# Design review: an antibody Fv against a WYL domain-containing protein

The target is a WYL domain-containing protein from Bacteroidota.

Target sequence, possibly a single domain of the protein: MAAVTPNIQFTLLVKIEGRLREFNFRKRSAQLYDVDTADEKGARFQFNWKEVDGAWEITSLANLPDWIRRNTSSLREKFHEHLL

Starting Fv, with each chain numbered sequentially: VH: QVQLQQSDAELVKPGASVKISCKASGYTFKYAFIHWVKQKPEQGLEWIGYIYVGSGKAKYNEKFKGKATLTADKSSSTAYMQLNSLTSEDSAVYFCKMGLIAYWGQGTTLTVSS VL: DIVMTQSQKFMSTSLGNRVSVTCKASQNVGNDVAWFQQKPGQSPKTLIYSATERASGVPDRFTGSGSGTDFTLTINNVQSEDLAEYFCQQISSGTFTFGGGTKLEIK

Predicted starting complex, target first:
Amino acid sequence: MAAVTPNIQFTLLVKIEGRLREFNFRKRSAQLYDVDTADEKGARFQFNWKEVDGAWEITSLANLPDWIRRNTSSLREKFHEHLL
Amino acid sequence: QVQLQQSDAELVKPGASVKISCKASGYTFKYAFIHWVKQKPEQGLEWIGYIYVGSGKAKYNEKFKGKATLTADKSSSTAYMQLNSLTSEDSAVYFCKMGLIAYWGQGTTLTVSS
Amino acid sequence: DIVMTQSQKFMSTSLGNRVSVTCKASQNVGNDVAWFQQKPGQSPKTLIYSATERASGVPDRFTGSGSGTDFTLTINNVQSEDLAEYFCQQISSGTFTFGGGTKLEIK
Repeated sequence: MAAVTPNIQFTLLVKIEGRLREFNFRKRSAQLYDVDTADEKGARFQFNWKEVDGAWEITSLANLPDWIRRNTSSLREKFHEHLL
Repeated sequence: QVQLQQSDAELVKPGASVKISCKASGYTFKYAFIHWVKQKPEQGLEWIGYIYVGSGKAKYNEKFKGKATLTADKSSSTAYMQLNSLTSEDSAVYFCKMGLIAYWGQGTTLTVSS
Repeated sequence: DIVMTQSQKFMSTSLGNRVSVTCKASQNVGNDVAWFQQKPGQSPKTLIYSATERASGVPDRFTGSGSGTDFTLTINNVQSEDLAEYFCQQISSGTFTFGGGTKLEIK
């Protein structure tokens, strides 16, 4: 019988440009997460968060707002704190 | 392209300490997890721990807590593993590696001999 | 700790044959298994991650399969350069543990 991959999900609160933002992570593997977030108007944004060459990066930047694209370092720090 | 260059082989006496270095040539070092692995010829591979370079925080295999101390220097792109209170059981090849699946250093041979 | 067991320590085969290296986890690790190749005198090299995904530059004759507790690395059309030791590793949780290794000999 095929084993079921554990469903691992969590939310990180990241301070970005003076505002706490919720980022919802769903584990796809040890090297890949699906991430979902929303702005203050309720628009939702999704992206893949992948370990590339030893560091975690957003792998698709299409249609992501600047407040996400410019603040990957803050997201990375909170994500890494969670892994520890 | 990332390359990891480890320090040269060490021959040390029991009870001493040693600090093995792992220098990265790569843009992403400050965001990296650097893992350390021990290999003895007949005993296989053991994961020692990792350090997140950005914060300097480390996680250890319980077996190596107190034996190994992991640090990193962002300015020189170098991670370090210090091994304390050395015994013959610490004689091994030690690898650093960047990330979960990424690049391995060439290994550093440690020989603890009286 | 999660124990990773490679039940065969040595395997022998001929060029062109198909071999399978097995690895069993003591508890469910999902798909969080990697396979490494270590040639004599060299550092390990990643072959497979996430149980089934080939790392960049790895020939497609190397395939990974399995999930949960039972994992297999299959080498099709074995070549002389495949002389190596093969290790599995779980990276799911806790201490990231390795299998004991399987040495492949080519006759």

All structures and binding outcomes here come from computation, not from experiment.

## Round 1: heavy T28R and light S50G

Heavy Thr28, in CDR-H1, only grazes target Asp53, Ala55 and Glu57, while light Ser50, in CDR-L2, hydrogen bonds to target Ser29 and Gln31. The predicted effect of swapping both is neutral, and the starting design remains the current lead.

Heavy Arg28 forms a salt bridge with target Glu57, hydrogen bonds to the Val52 backbone and lies against Ala55. Light Gly50 makes no consistent contact. The gain and the loss may cancel, or neither may matter much.

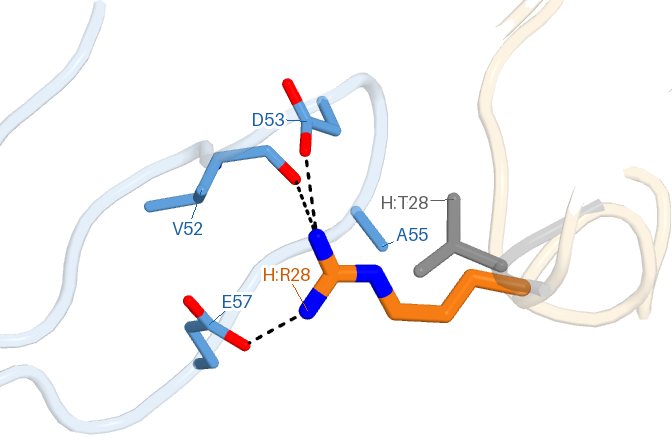
Heavy T28R, with the old side chain in gray, the new one in orange, and target Val52, Asp53, Ala55 and Glu57 in blue. These views use one predicted model apiece and draw its polar contacts as dashes; the text counts only contacts that most of the models share.

## Round 2: heavy L100K

In CDR-H3, heavy Leu100 rests against target Ala30 and makes a backbone hydrogen bond to Glu51. Lysine leaves the prediction essentially unchanged and is not kept.

It preserves both contacts and adds a hydrogen bond to the target Ala30 backbone. Its long aliphatic stem probably stands in for leucine.

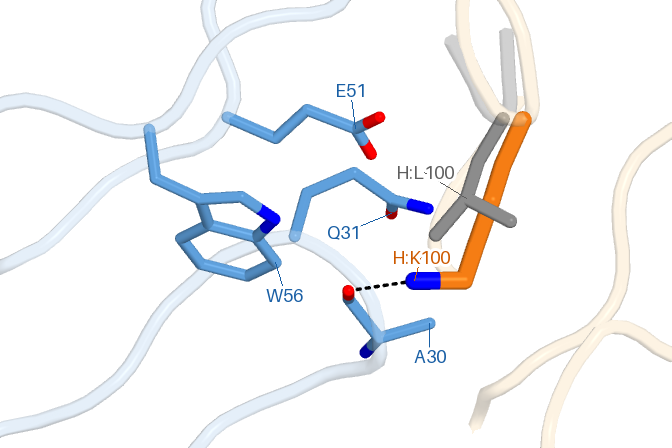
Heavy L100K beside target Ala30, Gln31, Glu51 and Trp56.

## Round 3: heavy L100V and light Y49N

Heavy Leu100, the partner of target Ala30 and Glu51, changes along with light Tyr49, a framework residue in faint contact with target Gln31 and Lys50. The predicted effect is negative, so the pair is dropped.

The variant cannot be placed reliably on the target, which leaves no contacts to explain the result or separate the swaps.

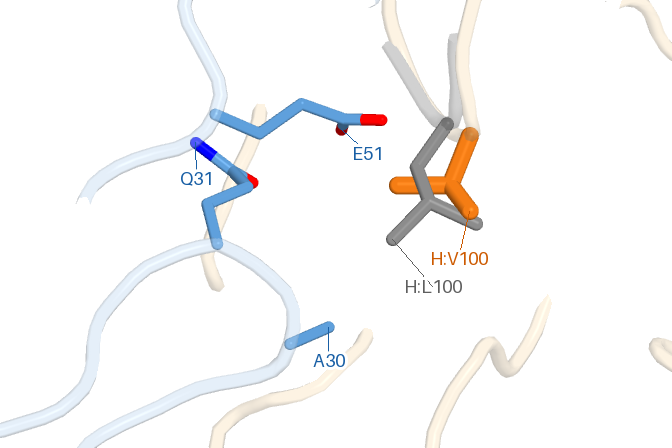
Heavy L100V with target Ala30, Gln31 and Glu51.

## Round 4: heavy F33V and light S50A

Heavy Phe33, in CDR-H1, shares a backbone-to-backbone hydrogen bond with target Gly54 and sets its ring against the target's helical His80 and Leu83. Light Ser50 hydrogen bonds to target Ser29 and Gln31. Together the swaps have a strongly positive predicted effect, and this variant becomes the current lead.

Heavy Val33 keeps the backbone bond but gives up the ring's contacts, and light Ala50 only brushes its former partners. Heavy Tyr52 gains contact with target Arg76. A smaller residue at heavy 33 may let the heavy chain settle better against the helix, though neither swap can be credited alone.

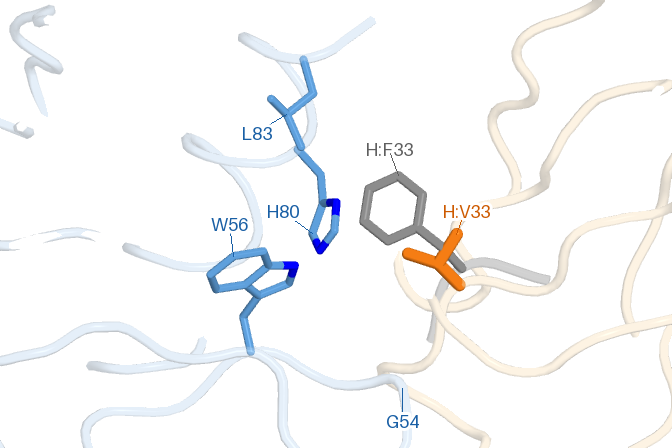
Heavy F33V among target Gly54, Trp56, His80 and Leu83.

## Round 5: heavy Y31D

Heavy Tyr31, also in CDR-H1, leans on target Arg76. With aspartate the predicted effect is positive, and the swap joins the current lead.

Heavy Asp31 stays against the arginine and now forms a salt bridge with it. Pairing opposite charges likely serves this site better than aromatic contact does.

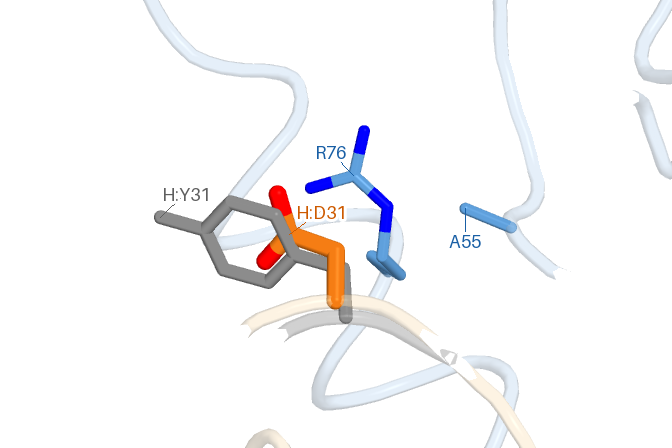
Heavy Y31D next to target Ala55 and Arg76.

## Round 6: heavy A58G

Heavy Ala58, in CDR-H2, is just within reach of target Leu84. Removing its methyl group is predicted to be neutral, so alanine stays.

Glycine is equally peripheral. Heavy Tyr50 loses its packing with target Leu84, as does light Asp32 with target Ala30, apparently at little cost.

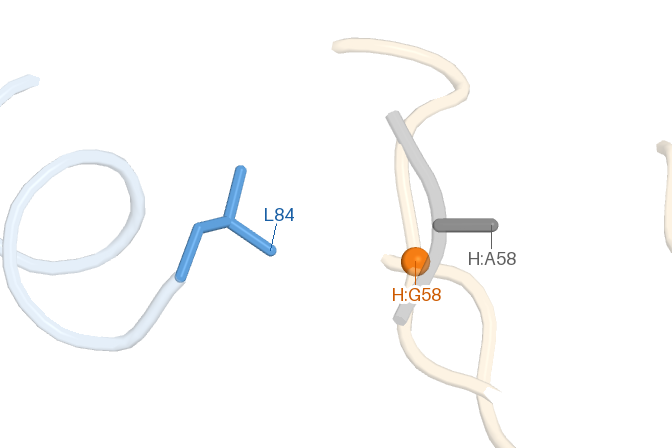
Heavy A58G near target Leu84.

## Round 7: light D32Y

Light Asp32, in CDR-L1, forms a salt bridge with target Lys27, sits against Ala30 and hydrogen bonds to that residue's backbone. Tyrosine has a strongly negative predicted effect and is discarded.

No dependable model of the complex emerges. A bulky, uncharged ring cannot pair with the target lysine as a carboxylate does, and it may also crowd the site.

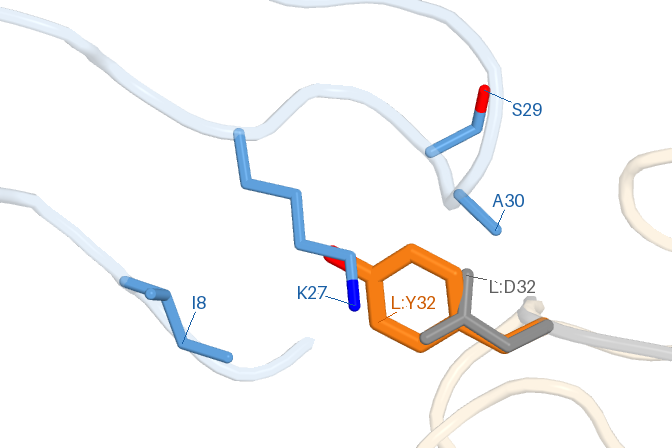
Light D32Y, overlaid on the earlier design's pose, with target Ile8, Lys27, Ser29 and Ala30.

## Round 8: heavy D31L/Y103F

Heavy Asp31 holds the salt bridge to target Arg76, and heavy Tyr103, in CDR-H3, lies against target Asp53. The predicted effect comes out negative, leaving the current lead in place.

Both new side chains still touch the same partners, but the salt bridge is gone. That loss is a plausible cause given round 5, although removing the tyrosine hydroxyl could contribute.

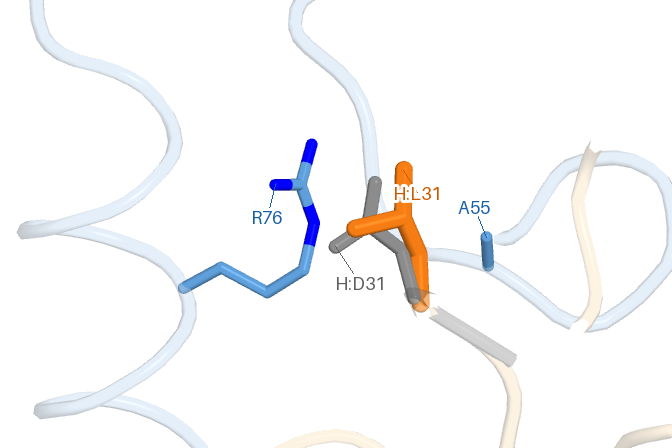
Heavy D31L beside target Ala55 and Arg76.

## Round 9: heavy V33Y

Heavy Val33 meets target Gly54 through its backbone. For tyrosine the predicted effect is strongly negative, and valine is retained.

Heavy Tyr33 keeps the backbone bond, contacts target Trp56 and hydrogen bonds to His80. However, heavy Tyr50 loses its packing with target Leu84, and heavy Tyr52 with target Arg76. The latter contact is also missing with the original phenylalanine, which suggests that a ring here holds CDR-H2 away from its preferred position.

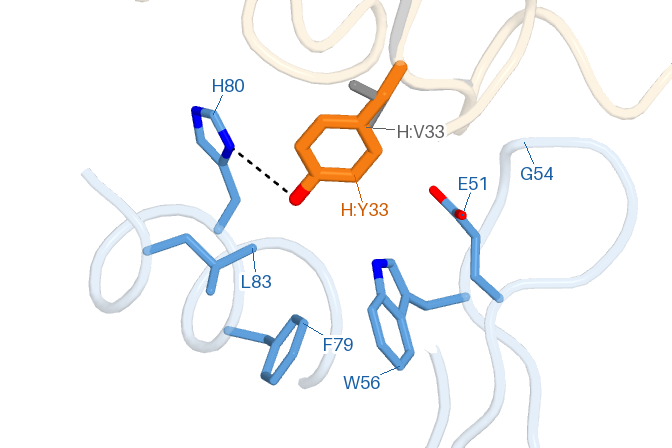
Heavy V33Y with target Glu51, Gly54, Trp56, Phe79, His80 and Leu83.

## Round 10: heavy Y52M

In the current lead, heavy Tyr52 of CDR-H2 lies across target Arg76 and His80. Methionine brings a large negative predicted effect and is set aside.

It touches target His80 and Leu84 but not Arg76. Light Asn31 and Tyr49 also lose contact with target Ser29 and Gln31, respectively. A flexible chain probably cannot brace the helix as a flat ring does, and the whole Fv may shift as a result.

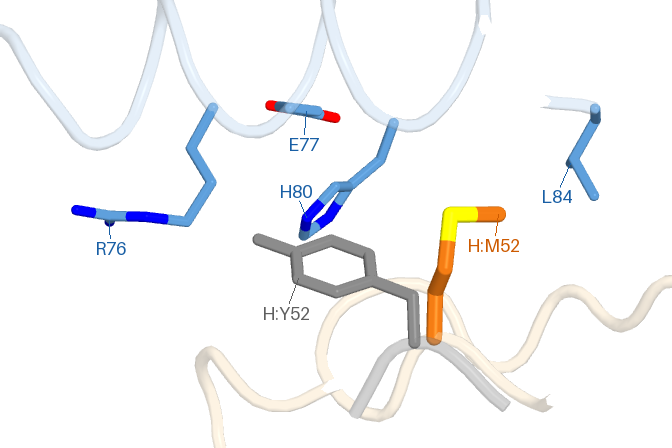
Heavy Y52M alongside target Arg76, Glu77, His80 and Leu84.

## Round 11: heavy I101R

Heavy Ile101, in CDR-H3, rests on target Gln31. The predicted effect of arginine is strongly negative, so isoleucine stays.

Heavy Arg101 hydrogen bonds to the target Glu51 backbone but brings its positive charge close to target Lys50. Heavy Leu100 trades packing with target Glu51 for Gln31, and light Asn31 parts from target Ser29. Charge repulsion likely outweighs the new bond.

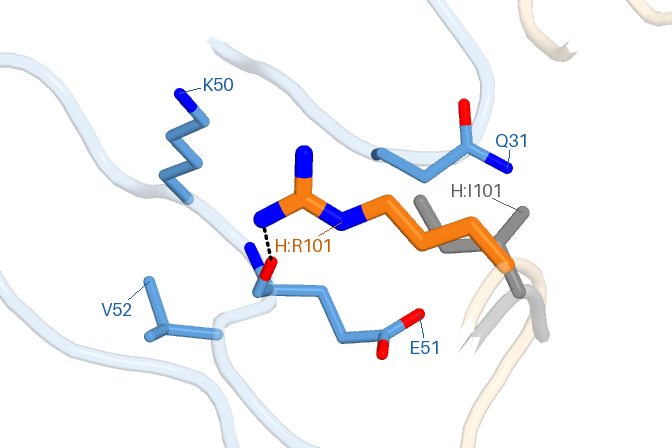
Heavy I101R among target Gln31, Lys50, Glu51 and Val52.

## Round 12: heavy K59Y/G99N

Heavy Lys59, in CDR-H2, skims target Leu83 and Leu84, and heavy Gly99, in CDR-H3, has similarly slight contact with target Glu51 and Gly54. This pair is strongly negative in its predicted effect and goes no further.

The variant's placement is too uncertain to read contacts from. Asparagine may not fit where glycine does, but either swap could be responsible.

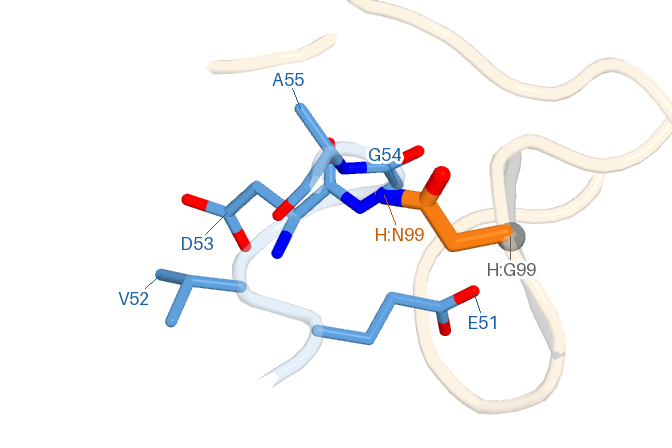
Heavy G99N, superimposed on the earlier design's pose, with target Glu51 through Ala55.

## Round 13: heavy G99I

Heavy Gly99, lightly touching target Glu51 and Gly54, now changes alone. Again the predicted effect is strongly negative, and glycine remains.

This complex also lacks a reliable model. Together with round 12, the result suggests that there is little room for a side chain here, or that CDR-H3 needs a backbone shape that glycine adopts most easily.

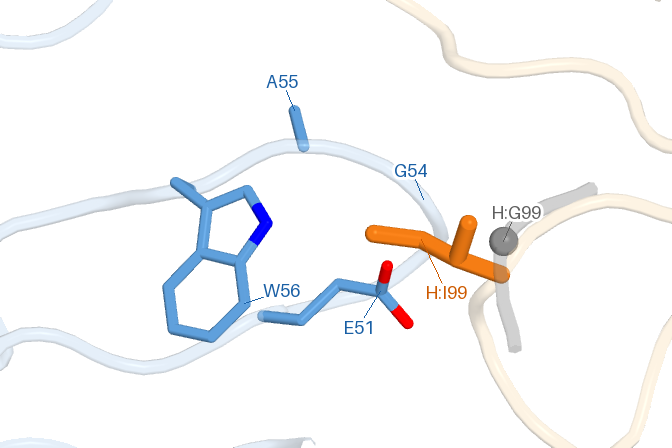
Heavy G99I, placed on the earlier design's pose, with target Glu51, Gly54, Ala55 and Trp56.

## Round 14: light I91Q

Light Ile91, in CDR-L3, makes nonpolar contact with target Ala30. Glutamine gives a positive predicted effect and is carried into the current lead.

Light Gln91 hydrogen bonds to target Gln31. Meanwhile heavy Leu100 loses packing with target Ala30 and Glu51, and light Asn31 with target Ser29. An amide can both donate and accept hydrogen bonds, and giving the target glutamine such a partner seems worth more than the lost packing.

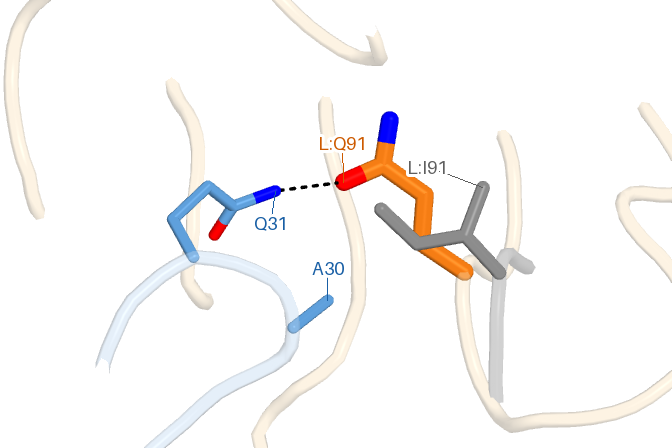
Light I91Q next to target Ala30 and Gln31.

## Round 15: heavy Y52T/I101S

Heavy Tyr52 now covers target Arg76, Glu77 and His80 and hydrogen bonds to Glu77, while heavy Ile101 contacts target Gln31. Shrinking both has a negative predicted effect, and neither swap is kept.

Heavy Thr52 reaches only target His80, and heavy Ser101 hydrogen bonds to target Gln31. Heavy Val33, Tyr50 and Leu100 gain contacts with target His80, the Leu83 backbone and Ala30, respectively. Reduced coverage of the helix is a likely cost, as in round 10, but the swaps are not separated.

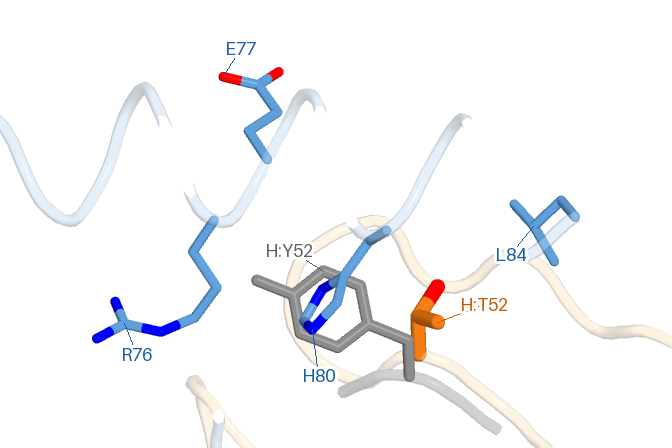
Heavy Y52T with target Arg76, Glu77, His80 and Leu84.

## Round 16: light Y49N

Light Tyr49 sits against target Gln31 in the current lead. On its own, asparagine makes no appreciable difference to the prediction and is not adopted.

It maintains the contact, so the ring appears dispensable. This points toward heavy L100V as the problem in round 3, though only tentatively, since the lead has changed in between.

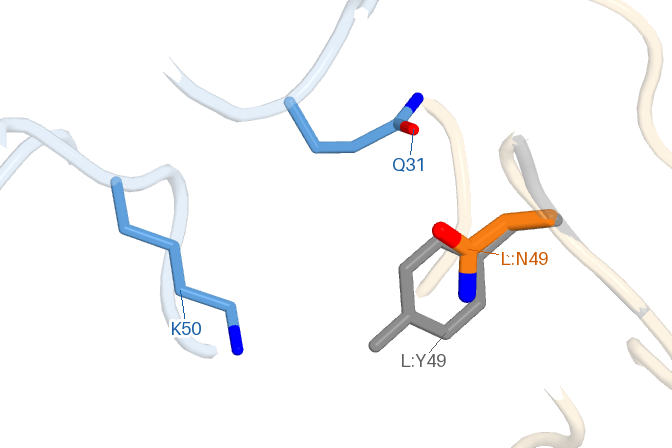
Light Y49N near target Gln31 and Lys50.

## Round 17: heavy A32L/I101S

Heavy Ala32, in CDR-H1, grazes target Gly54 and Ala55, and heavy Ile101 lies on target Gln31. The combined predicted effect is negative, and the current lead stands.

Heavy Leu32 presses against target Gly54, while heavy Ser101 has only marginal contact with target Gln31 and Glu51. Heavy Tyr52 exchanges target Arg76 for Leu84, and heavy Leu100 and light Ser67 pick up target Ala30 and Val4, respectively. Added bulk at heavy 32 may displace the heavy chain, or the loss of isoleucine, shared with round 15, may be the cost.

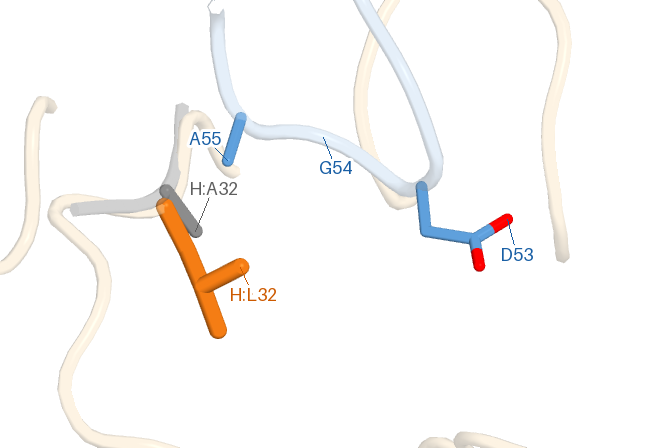
Heavy A32L beside target Asp53, Gly54 and Ala55.

## Final design: heavy Y31D/F33V and light S50A/I91Q

The best design is the lead from round 14, which also carries the swaps from rounds 4 and 5. Its predicted binding is far better than that of the starting Fv, and its interface is modelled with confidence.

Final sequence: VH: QVQLQQSDAELVKPGASVKISCKASGYTFKDAVIHWVKQKPEQGLEWIGYIYVGSGKAKYNEKFKGKATLTADKSSSTAYMQLNSLTSEDSAVYFCKMGLIAYWGQGTTLTVSS VL: DIVMTQSQKFMSTSLGNRVSVTCKASQNVGNDVAWFQQKPGQSPKTLIYAATERASGVPDRFTGSGSGTDFTLTINNVQSEDLAEYFCQQQSSGTFTFGGGTKLEIK

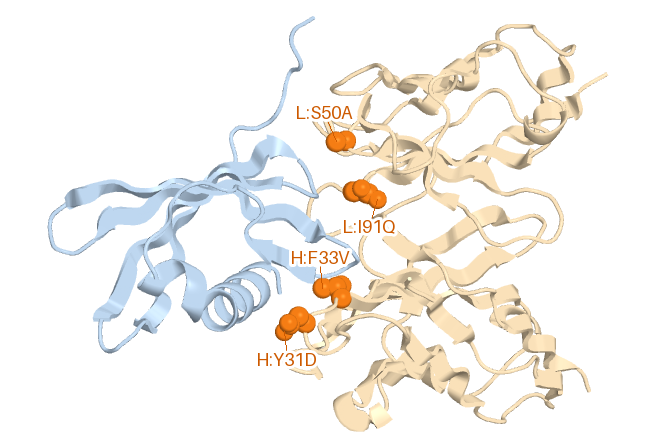
The whole final complex, with the target in pale blue, the binder in pale orange and the side chains that differ from the start as orange spheres.

## What this target wants from a binder

Along the target helix bearing Arg76, Glu77 and His80, the predictions favor aspartate at heavy 31 to pair with the arginine, and tyrosine at heavy 52 to cover the surface. At heavy 33 they favor compact valine, whose backbone bonds to target Gly54.

Along the target stretch from Lys27 to Gln31, they favor polar partners: aspartate at light 32 for the lysine, and glutamine at light 91 for the glutamine. Light 50 appears not to need its hydroxyl, and light 49 accepts tyrosine or asparagine.

In CDR-H3, the preferred residues are glycine at heavy 99 and nonpolar isoleucine at heavy 101. Heavy 100 tolerates leucine or lysine. Heavy Tyr103 hydrogen bonds to target Asp53 in the final model, though its value is not tested alone.

The predictions argue against an aromatic ring at heavy 33, a side chain at heavy 99, a positive charge at heavy 101 near target Lys50, and giving up light Asp32 or heavy Tyr52. They also caution against judging a swap by its own new contacts: heavy V33Y and I101R both add hydrogen bonding, yet both disturb contacts elsewhere and are predicted to bind far less well.